Varying an antibody Fv against a bacterial A/B barrel protein

The target is a bacterial stress-response A/B barrel domain-containing protein: MFLPPFRSFVSTMPRLAHQVFFTTKDRSDETINALLDDCQTYLNDHPGLVSFAVGRCEPEYDRPVNMDFDVVLHTVFEDRAAHDAYQTAPRHLEFIERQKPNWAEVRVFDSNLRD

The starting antibody Fv, with each chain numbered sequentially: VH: QVQLVQSGAEVKKPGSSVKVSCKASGGTFEASKISWVRQAPGQGLEYLGEVSNFPDKTNYNKKFKGRVTITADKSTSTAYMELSSLRSEDTAVYYCARWEFRDIFFGFRLDYWGQGTMVTVSS VL: DVVMTQSPLSLPVTLGQPASISCRSSQSLVYFNGNNLLNWFQQRPGQSPRRLIYKASTRDSGVPDRFSGSGSGTDFTLKISRVEAEDVGVYYCMQDLQTPYTFGQGTKLEIK

A model of the two together, with the target as the first chain:
């Protein structure tokens, strides 16, 4: 028998989208850019991270969109276990310690993704 | 349960150094940091610095930065504080205190203190 | 660094009477979830500090309900509704929002 008796296992857990919307206390460009830089330095390249993006609120739309944030973090993890490991990872803890004094609001949205 | 056990009392001469250990048991060491705080007789608590386990990083009170070295050994779950060039003013009880990460909503909480180590500096 | 200032520094109290300790921070201690990251510690003579209150007003496990914390932003208060003999010691406020985490000077509570 040259092949394993099973198909490759796909996780029975869905991929997890972890989206975070930050509002900073002073809403200055300096504070927002520091948050963006730290997101890229500390929150990218974690085990099981399948997609990563960070950005600023788009200021130009006139339609009724929520603009009550400064920075969005958009991540997708291969499953819940990967996201749980990220939560206590050393780089993630350092990010929190560096940035938490500057947060006015942090809204977290965790979603189980379909295929 | 988390416990912090410190090394025993020390009597030192001026100009020497002292190294105090703080062994942690229980809890998750890699999601924690250890602070060092001292208390001179009849005085308040004075922060010396800390070592975090994420990454291995130290922060020092500027008052002591030239004389204090704080380290951790993850394999033994032990933190160390070394104070050099001792003066009589360094006579104090030295405490370690452990901060544990709870989550982003609660952050780090200082939940545990060691029993204290008396360091006496006299000629 | 966030500076924590306590008053009074010495507090003689008659047994059974209330006691009140004030703590002020040089910066707001409000966290993004509305909690105030302010703690109160008790240090009895010859003992390590013990946490009484966290998040400005939440009593730690095993702390008698005669202890209460209040305040927000930069101004905080610890109250003891009826002082008992075992309450003798030094009380410290401490902020845990911004590193380095810092303590007030302490308030020595004595029975007169």
């Amino acid at each position: 028998m040259f092949l394993p008796p099973f198909r490759s296992f796909v996780s029975t857990m869905p991929r997890l989208a972890h989206q975070v919307f930050f509002t900073t206390k002073d809403r200055s460009d300096e504070t927002i850019n520091a948050l963006l830089d730290d997101c890229q330095t500390y929150l990218n390249d974690h085990p099981g991270l399948v997609s990563f993006a960070v950005g600023r609120c788009e200021p130009e739309y006139d339609r009724p969109v929520n603009m009550d944030f400064d920075v969005v973090l958009h991540t997708v993890f291969e499953d819940r276990a990967a996201h749980d490991a990220y939560q206590t990872a050393p780089r993630h803890l350092e990010f929190i310690e560096r940035q938490k004094p500057n947060w006015a609001e942090v809204r977290v949205f965790d979603s189980n993704l379909r295929d | 349960q988390v416990q912090l056990v410190q090394s025993g009392a020390e009597v030192k001469k001026p100009g020497s150094s002292v190294k105090v250990s703080c062994k942690a048991s229980g809890g998750t060491f890699e999601a924690s940091k250890i602070s060092w705080v001292r208390q001179a007789p009849g005085q308040g608590l004075e922060y010396l610095g800390e070592v975090s386990n994420f990454p291995d990083k130290t922060n020092y009170n500027k008052k002591f930065k030239g004389r204090v070295t704080i380290t951790a050994d993850k394999s033994t779950s032990t933190a160390y504080m070394e104070l050099s060039s001792l003066r009589s003013e360094d006579t104090a009880v030295y405490y370690c205190a452990r901060w544990e990460f709870r989550d982003i909503f609660f952050g780090f909480r200082l939940d545990y203190w060691g029993q204290g180590t008396m360091v006496t500096v006299s000629s | 660094d966030v500076v924590m200032t306590q008053s009074p520094l010495s507090l003689p109290v008659t047994l059974g009477q209330p006691a009140s300790i004030s703590c002020r921070s040089s910066q707001s201690l409000v966290y993004f979830n509305g909690n105030n990251l302010l703690n109160w510690f008790q240090q009895r003579p010859g003992q390590s500090p013990r946490r009484l209150i966290y998040k400005a007003s939440t009593r730690d496990s095993g702390v008698p309900d005669r202890f209460s914390g209040s305040g927000s932003g930069t101004d905080f208060t610890l109250k003891i509704s009826r002082v008992e003999a075992e309450d003798v010691g030094v009380y410290y406020c401490m902020q845990d929002l911004q590193t380095p985490y810092t303590f007030g000077q302490g308030t020595k509570l004595e029975i007169k």

Every structure and binding outcome here is a computer prediction, and none has been measured in the lab.

1. What does Y to V at light-chain position 31 do? Predicted binding is about the same, so the starting design remains the parent sequence, the one that each swap builds on. The CDR-L1 tyrosine rests against target K100, whereas valine only grazes target K25 and W103. Light-chain D96 loses a hydrogen bond to target K100 while light-chain N33 gains one to target A104, so losses and gains may cancel.

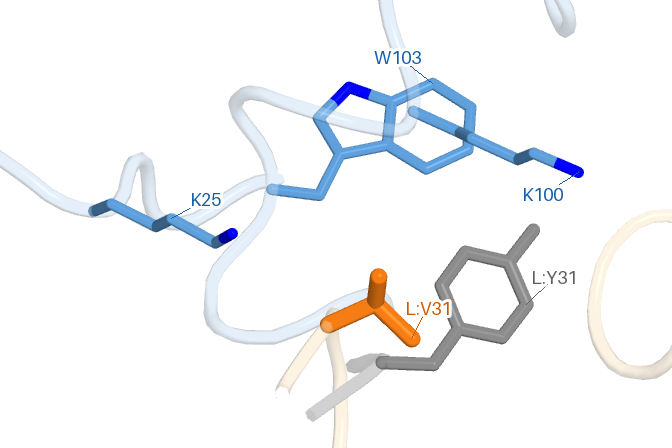
Y to V at light-chain position 31, with the old side chain in gray, the new in orange, and target K25, K100 and W103 in blue. Dashes in these pictures mark polar contacts in a single prediction; the text counts only contacts that most of the models share.

2. How about F to K at heavy-chain position 54, together with T to K at light-chain position 99? Predicted binding is much weaker, and both swaps are dropped. The CDR-H2 phenylalanine lies against P90, L93 and E94 on a target helix, while the CDR-L3 threonine skims target E97. The variant cannot be placed reliably. Lost hydrophobic packing is plausible, but neither swap can be blamed alone.

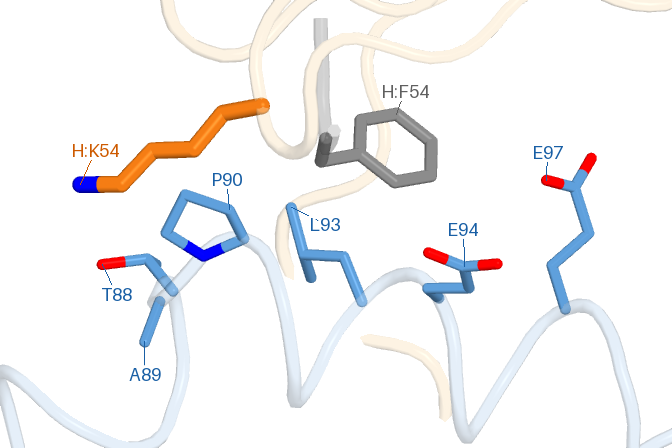
F to K at heavy-chain position 54, overlaid on the parent pose beside target P90, L93 and E94.

3. What follows from I to Q at heavy-chain position 104? Computed binding goes down sharply, so isoleucine stays. This CDR-H3 residue nestles against target I96 and W103. The glutamine variant has no dependable pose, but a polar amide probably suits those greasy neighbors poorly.

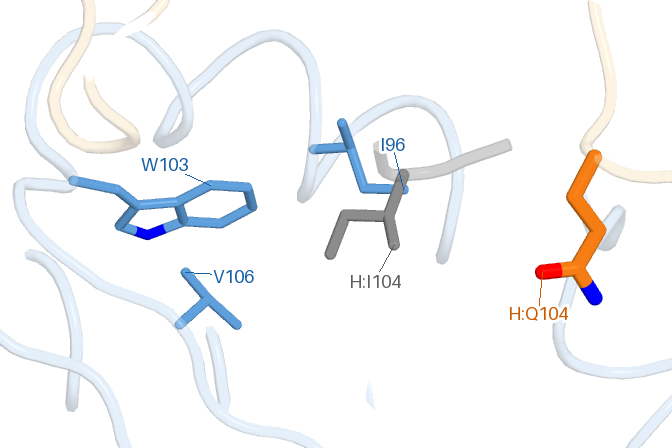
I to Q at heavy-chain position 104, overlaid on the parent pose beside target I96, W103 and V106.

4. And F to S at heavy-chain position 101, in the same loop? The predicted effect is strongly negative, and the swap is discarded. The ring covers L93 and I96 on the target helix. Where the variant would sit is uncertain, though serine is presumably too small and polar to replace that cover.

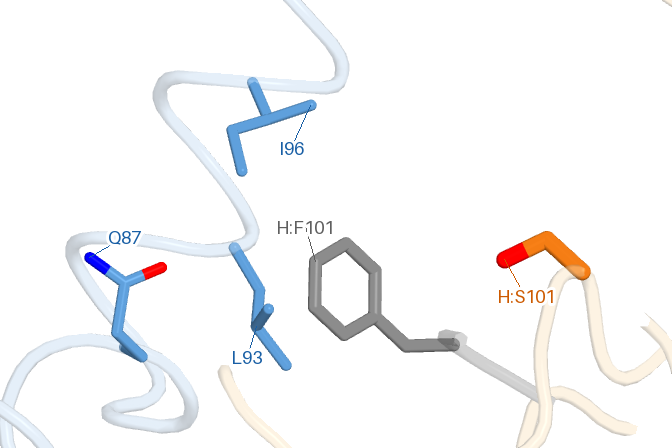
F to S at heavy-chain position 101, overlaid on the parent pose beside target Q87, L93 and I96.

5. What happens with Y to F at light-chain position 31? This variant is expected to be a weaker binder and is set aside. Phenylalanine retains the ring of the tyrosine that leans on target K100, yet no reliable pose emerges. Valine also lacks the hydroxyl and was tolerated, so the contacts leave this result unexplained.

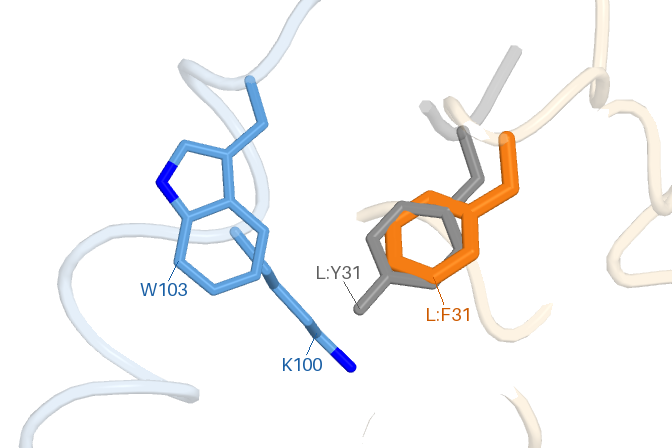
Y to F at light-chain position 31, with target K100 and W103.

6. How does K to Y at heavy-chain position 57 fare? It is predicted to impair binding severely, so lysine remains. In the parent sequence, this CDR-H2 residue forms a salt bridge with target E94, although it also lies near the positive target R98. The variant's placement is unclear; losing the charge or adding a bulky ring could be responsible.

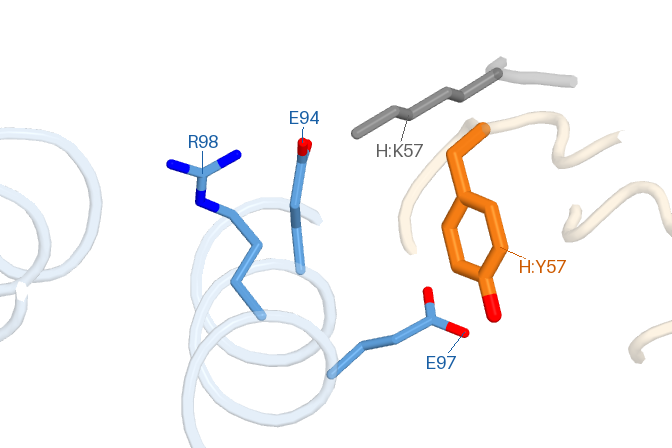
K to Y at heavy-chain position 57, overlaid on the parent pose beside target E94, E97 and R98.

7. What about F to R at heavy-chain position 54? Computed binding goes down, and the parent sequence stands. No trustworthy pose shows what replaces the ring's contacts with target P90, L93 and E94. As with lysine in round 2, a flexible, charged chain seems a poor substitute for a flat hydrophobic face, even with acidic residues nearby.

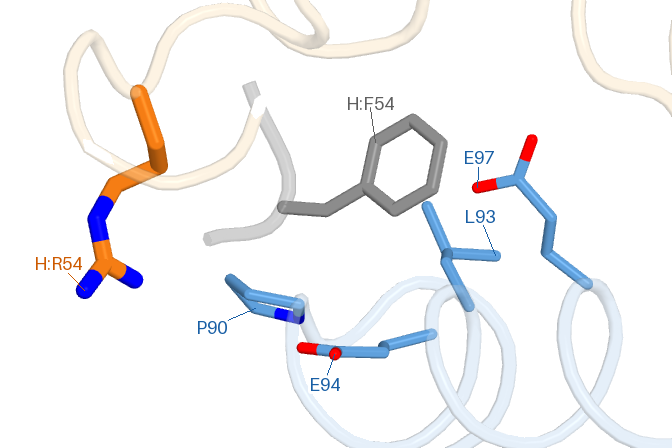
F to R at heavy-chain position 54, overlaid on the parent pose beside target P90, L93, E94 and E97.

8. What comes of A to L at heavy-chain position 31? Predicted binding is far weaker, and alanine is retained. This CDR-H1 residue only brushes target L93, and the leucine variant has no well-defined pose. There may be too little room for a larger side chain, though such a faint contact cannot establish that.

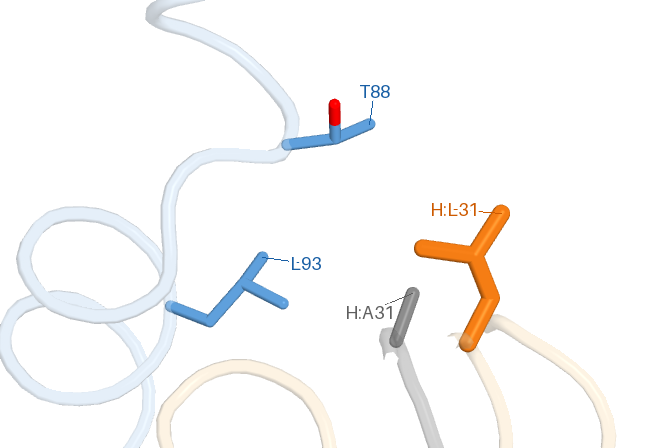
A to L at heavy-chain position 31, overlaid on the parent pose beside target T88 and L93.

9. Does L to R at light-chain position 37 change anything? The predicted effect is large and negative, so the swap is left behind. This CDR-L1 leucine has no consistent contact with the target, and the variant cannot be positioned with confidence. Contacts offer no explanation, but arginine might disturb the antibody's loops or repel target K100.

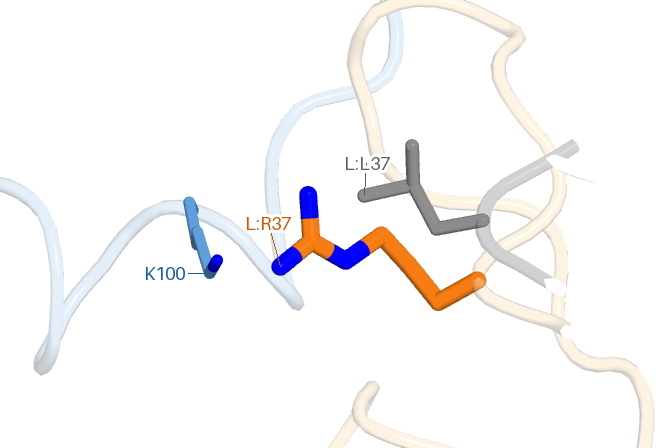
L to R at light-chain position 37, overlaid on the parent pose beside target K100.

10. How about Y to E at light-chain position 31? Predicted binding is much stronger, and this variant becomes the parent sequence. Where tyrosine simply rests against target K100, glutamate forms a salt bridge, offering a complementary charge that valine and phenylalanine lack. The pose also shifts. Heavy-chain K57 moves its salt bridge from target E94 to E97, which heavy-chain K33 releases, and no longer sits close to target R98. Heavy-chain A31 and I104 gain contacts with target T88 and V106, respectively. The benefit probably reflects both the new charge pair and this resettling.

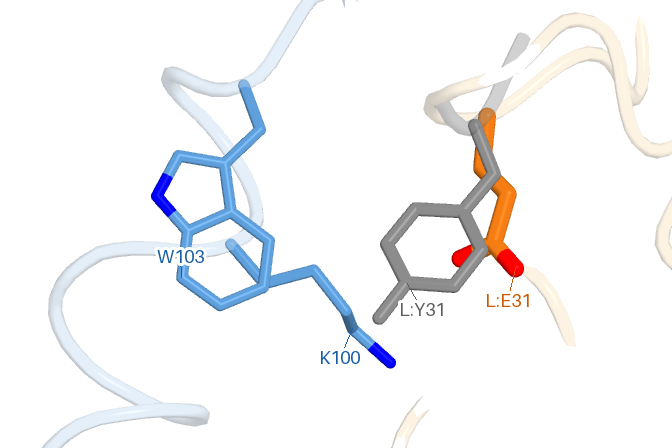
Y to E at light-chain position 31, with target K100 and W103.

11. What does F to L at heavy-chain position 105 do? Computed binding goes up, and the swap is carried forward. The CDR-H3 phenylalanine touches V108 on a target strand, while leucine reaches both V106 and V108. Nearby, heavy-chain F101 gains contact with target Q87 and T88, and heavy-chain I104 adds a backbone hydrogen bond to target Q87 while losing contact with V106. The smaller, branched side chain may let the loop fit more closely.

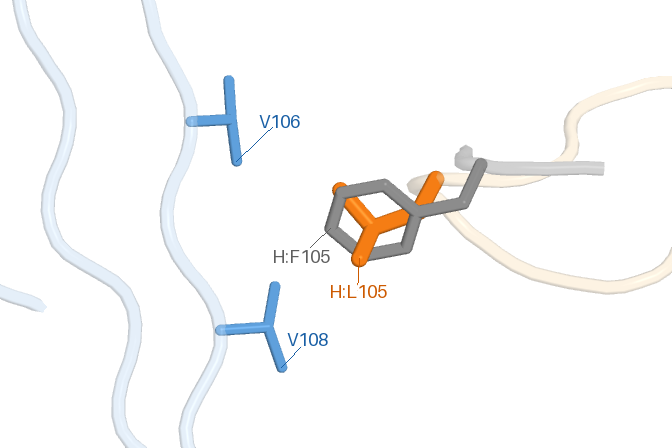
F to L at heavy-chain position 105, with target V106 and V108.

12. And F to W at heavy-chain position 108? The variant is expected to be a stronger binder and takes over as the parent sequence. Either ring at this CDR-H3 position makes only glancing contact with target L93, so the contacts do not account for the gain. The larger indole might help brace the loop.

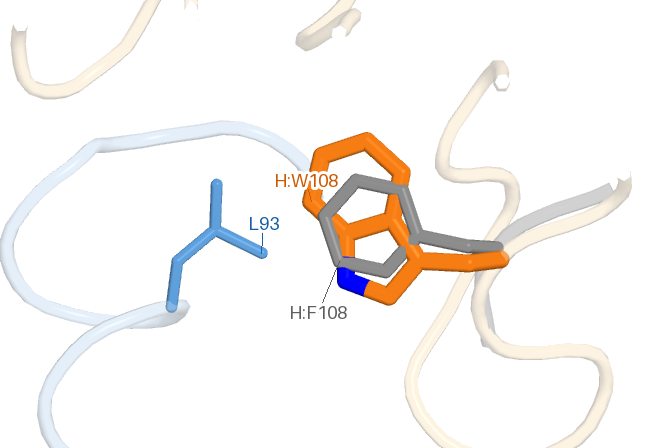
F to W at heavy-chain position 108, with target L93.

13. What happens when P to S at heavy-chain position 55 accompanies R to Q at heavy-chain position 109? The pair is predicted to improve binding, and both swaps are kept. In CDR-H2, proline has no lasting target contact, while serine just reaches target E97. Neither residue at CDR-H3 position 109 steadily engages the target, and heavy-chain K57 loses its salt bridge to target E97. These contacts give no clear reason for the gain. Loop flexibility or reduced positive charge could matter, but the swaps cannot be credited separately.

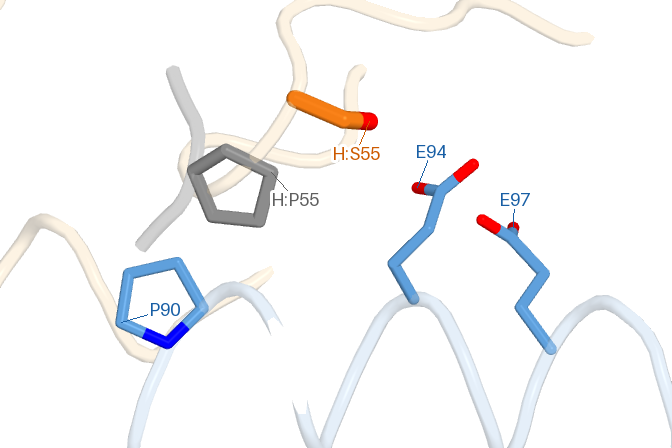
P to S at heavy-chain position 55, with target P90, E94 and E97.

14. How does I to L at heavy-chain position 104 fare? Predicted binding is weaker, so the parent sequence is unchanged. By this round, isoleucine fits against target F22, I96, W103 and V106. Leucine preserves the backbone hydrogen bond to target Q87 and most of that packing, but loses target F22. Since the two side chains are isomers, the position of the branch seems to matter.

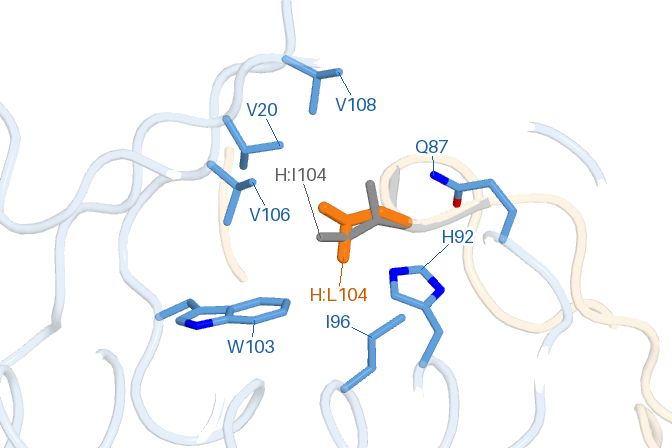
I to L at heavy-chain position 104, with target residues including Q87, I96, W103 and V106.

15. What about I to F at heavy-chain position 104? Computed binding goes down steeply, and isoleucine stays. The variant keeps the hydrogen bond to target Q87 and the contacts with I96, W103 and V106. It adds target V20 and V108 but, like leucine, misses F22. Touching more residues need not mean fitting better, and the rigid ring may be too bulky for this patch.

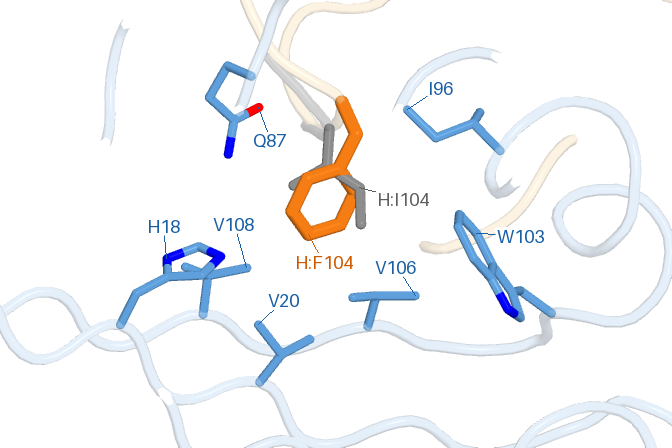
I to F at heavy-chain position 104, with target residues including V20, I96, W103, V106 and V108.

The best design overall comes from round 13, and its predicted binding is much stronger than that of the start. It carries light-chain E31 and heavy-chain S55, L105, W108 and Q109, and its interface is modelled with confidence.

Its sequence: VH: QVQLVQSGAEVKKPGSSVKVSCKASGGTFEASKISWVRQAPGQGLEYLGEVSNFSDKTNYNKKFKGRVTITADKSTSTAYMELSSLRSEDTAVYYCARWEFRDILFGWQLDYWGQGTMVTVSS VL: DVVMTQSPLSLPVTLGQPASISCRSSQSLVEFNGNNLLNWFQQRPGQSPRRLIYKASTRDSGVPDRFSGSGSGTDFTLKISRVEAEDVGVYYCMQDLQTPYTFGQGTKLEIK

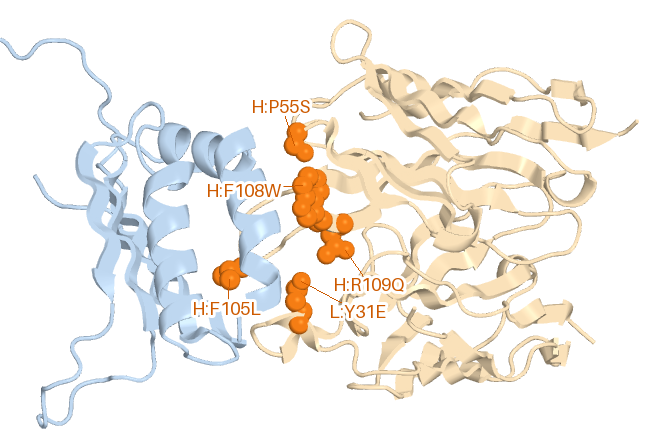
The whole final complex, with the target in pale blue, the antibody in pale orange and side chains that differ from the start as orange spheres.

Against this target, the predictions favor a well-fitted hydrophobic center. Heavy-chain F54 and F101 supply aromatic faces for the target helix around L93, which heavy-chain W108 also packs against in the final model. Heavy-chain position 104 does best with isoleucine, set among target F22, I96, W103 and V106, while heavy-chain position 105 prefers leucine to phenylalanine beside target V106 and V108.

On the light chain, the predictions favor glutamate at position 31 to pair with target K100. Next to it, light-chain F32 lies against target W103 and V106, and light-chain N33 hydrogen-bonds to the target strand's backbone, though neither position was varied.

The swaps to avoid, by these predictions, are those that put a positive charge at heavy-chain position 54 or light-chain position 37, a polar side chain at heavy-chain position 101 or 104, or extra bulk at heavy-chain position 31, 57 or 104. At the hydrophobic center, shape appears to count along with greasiness, since even leucine in place of heavy-chain I104 lowers computed binding.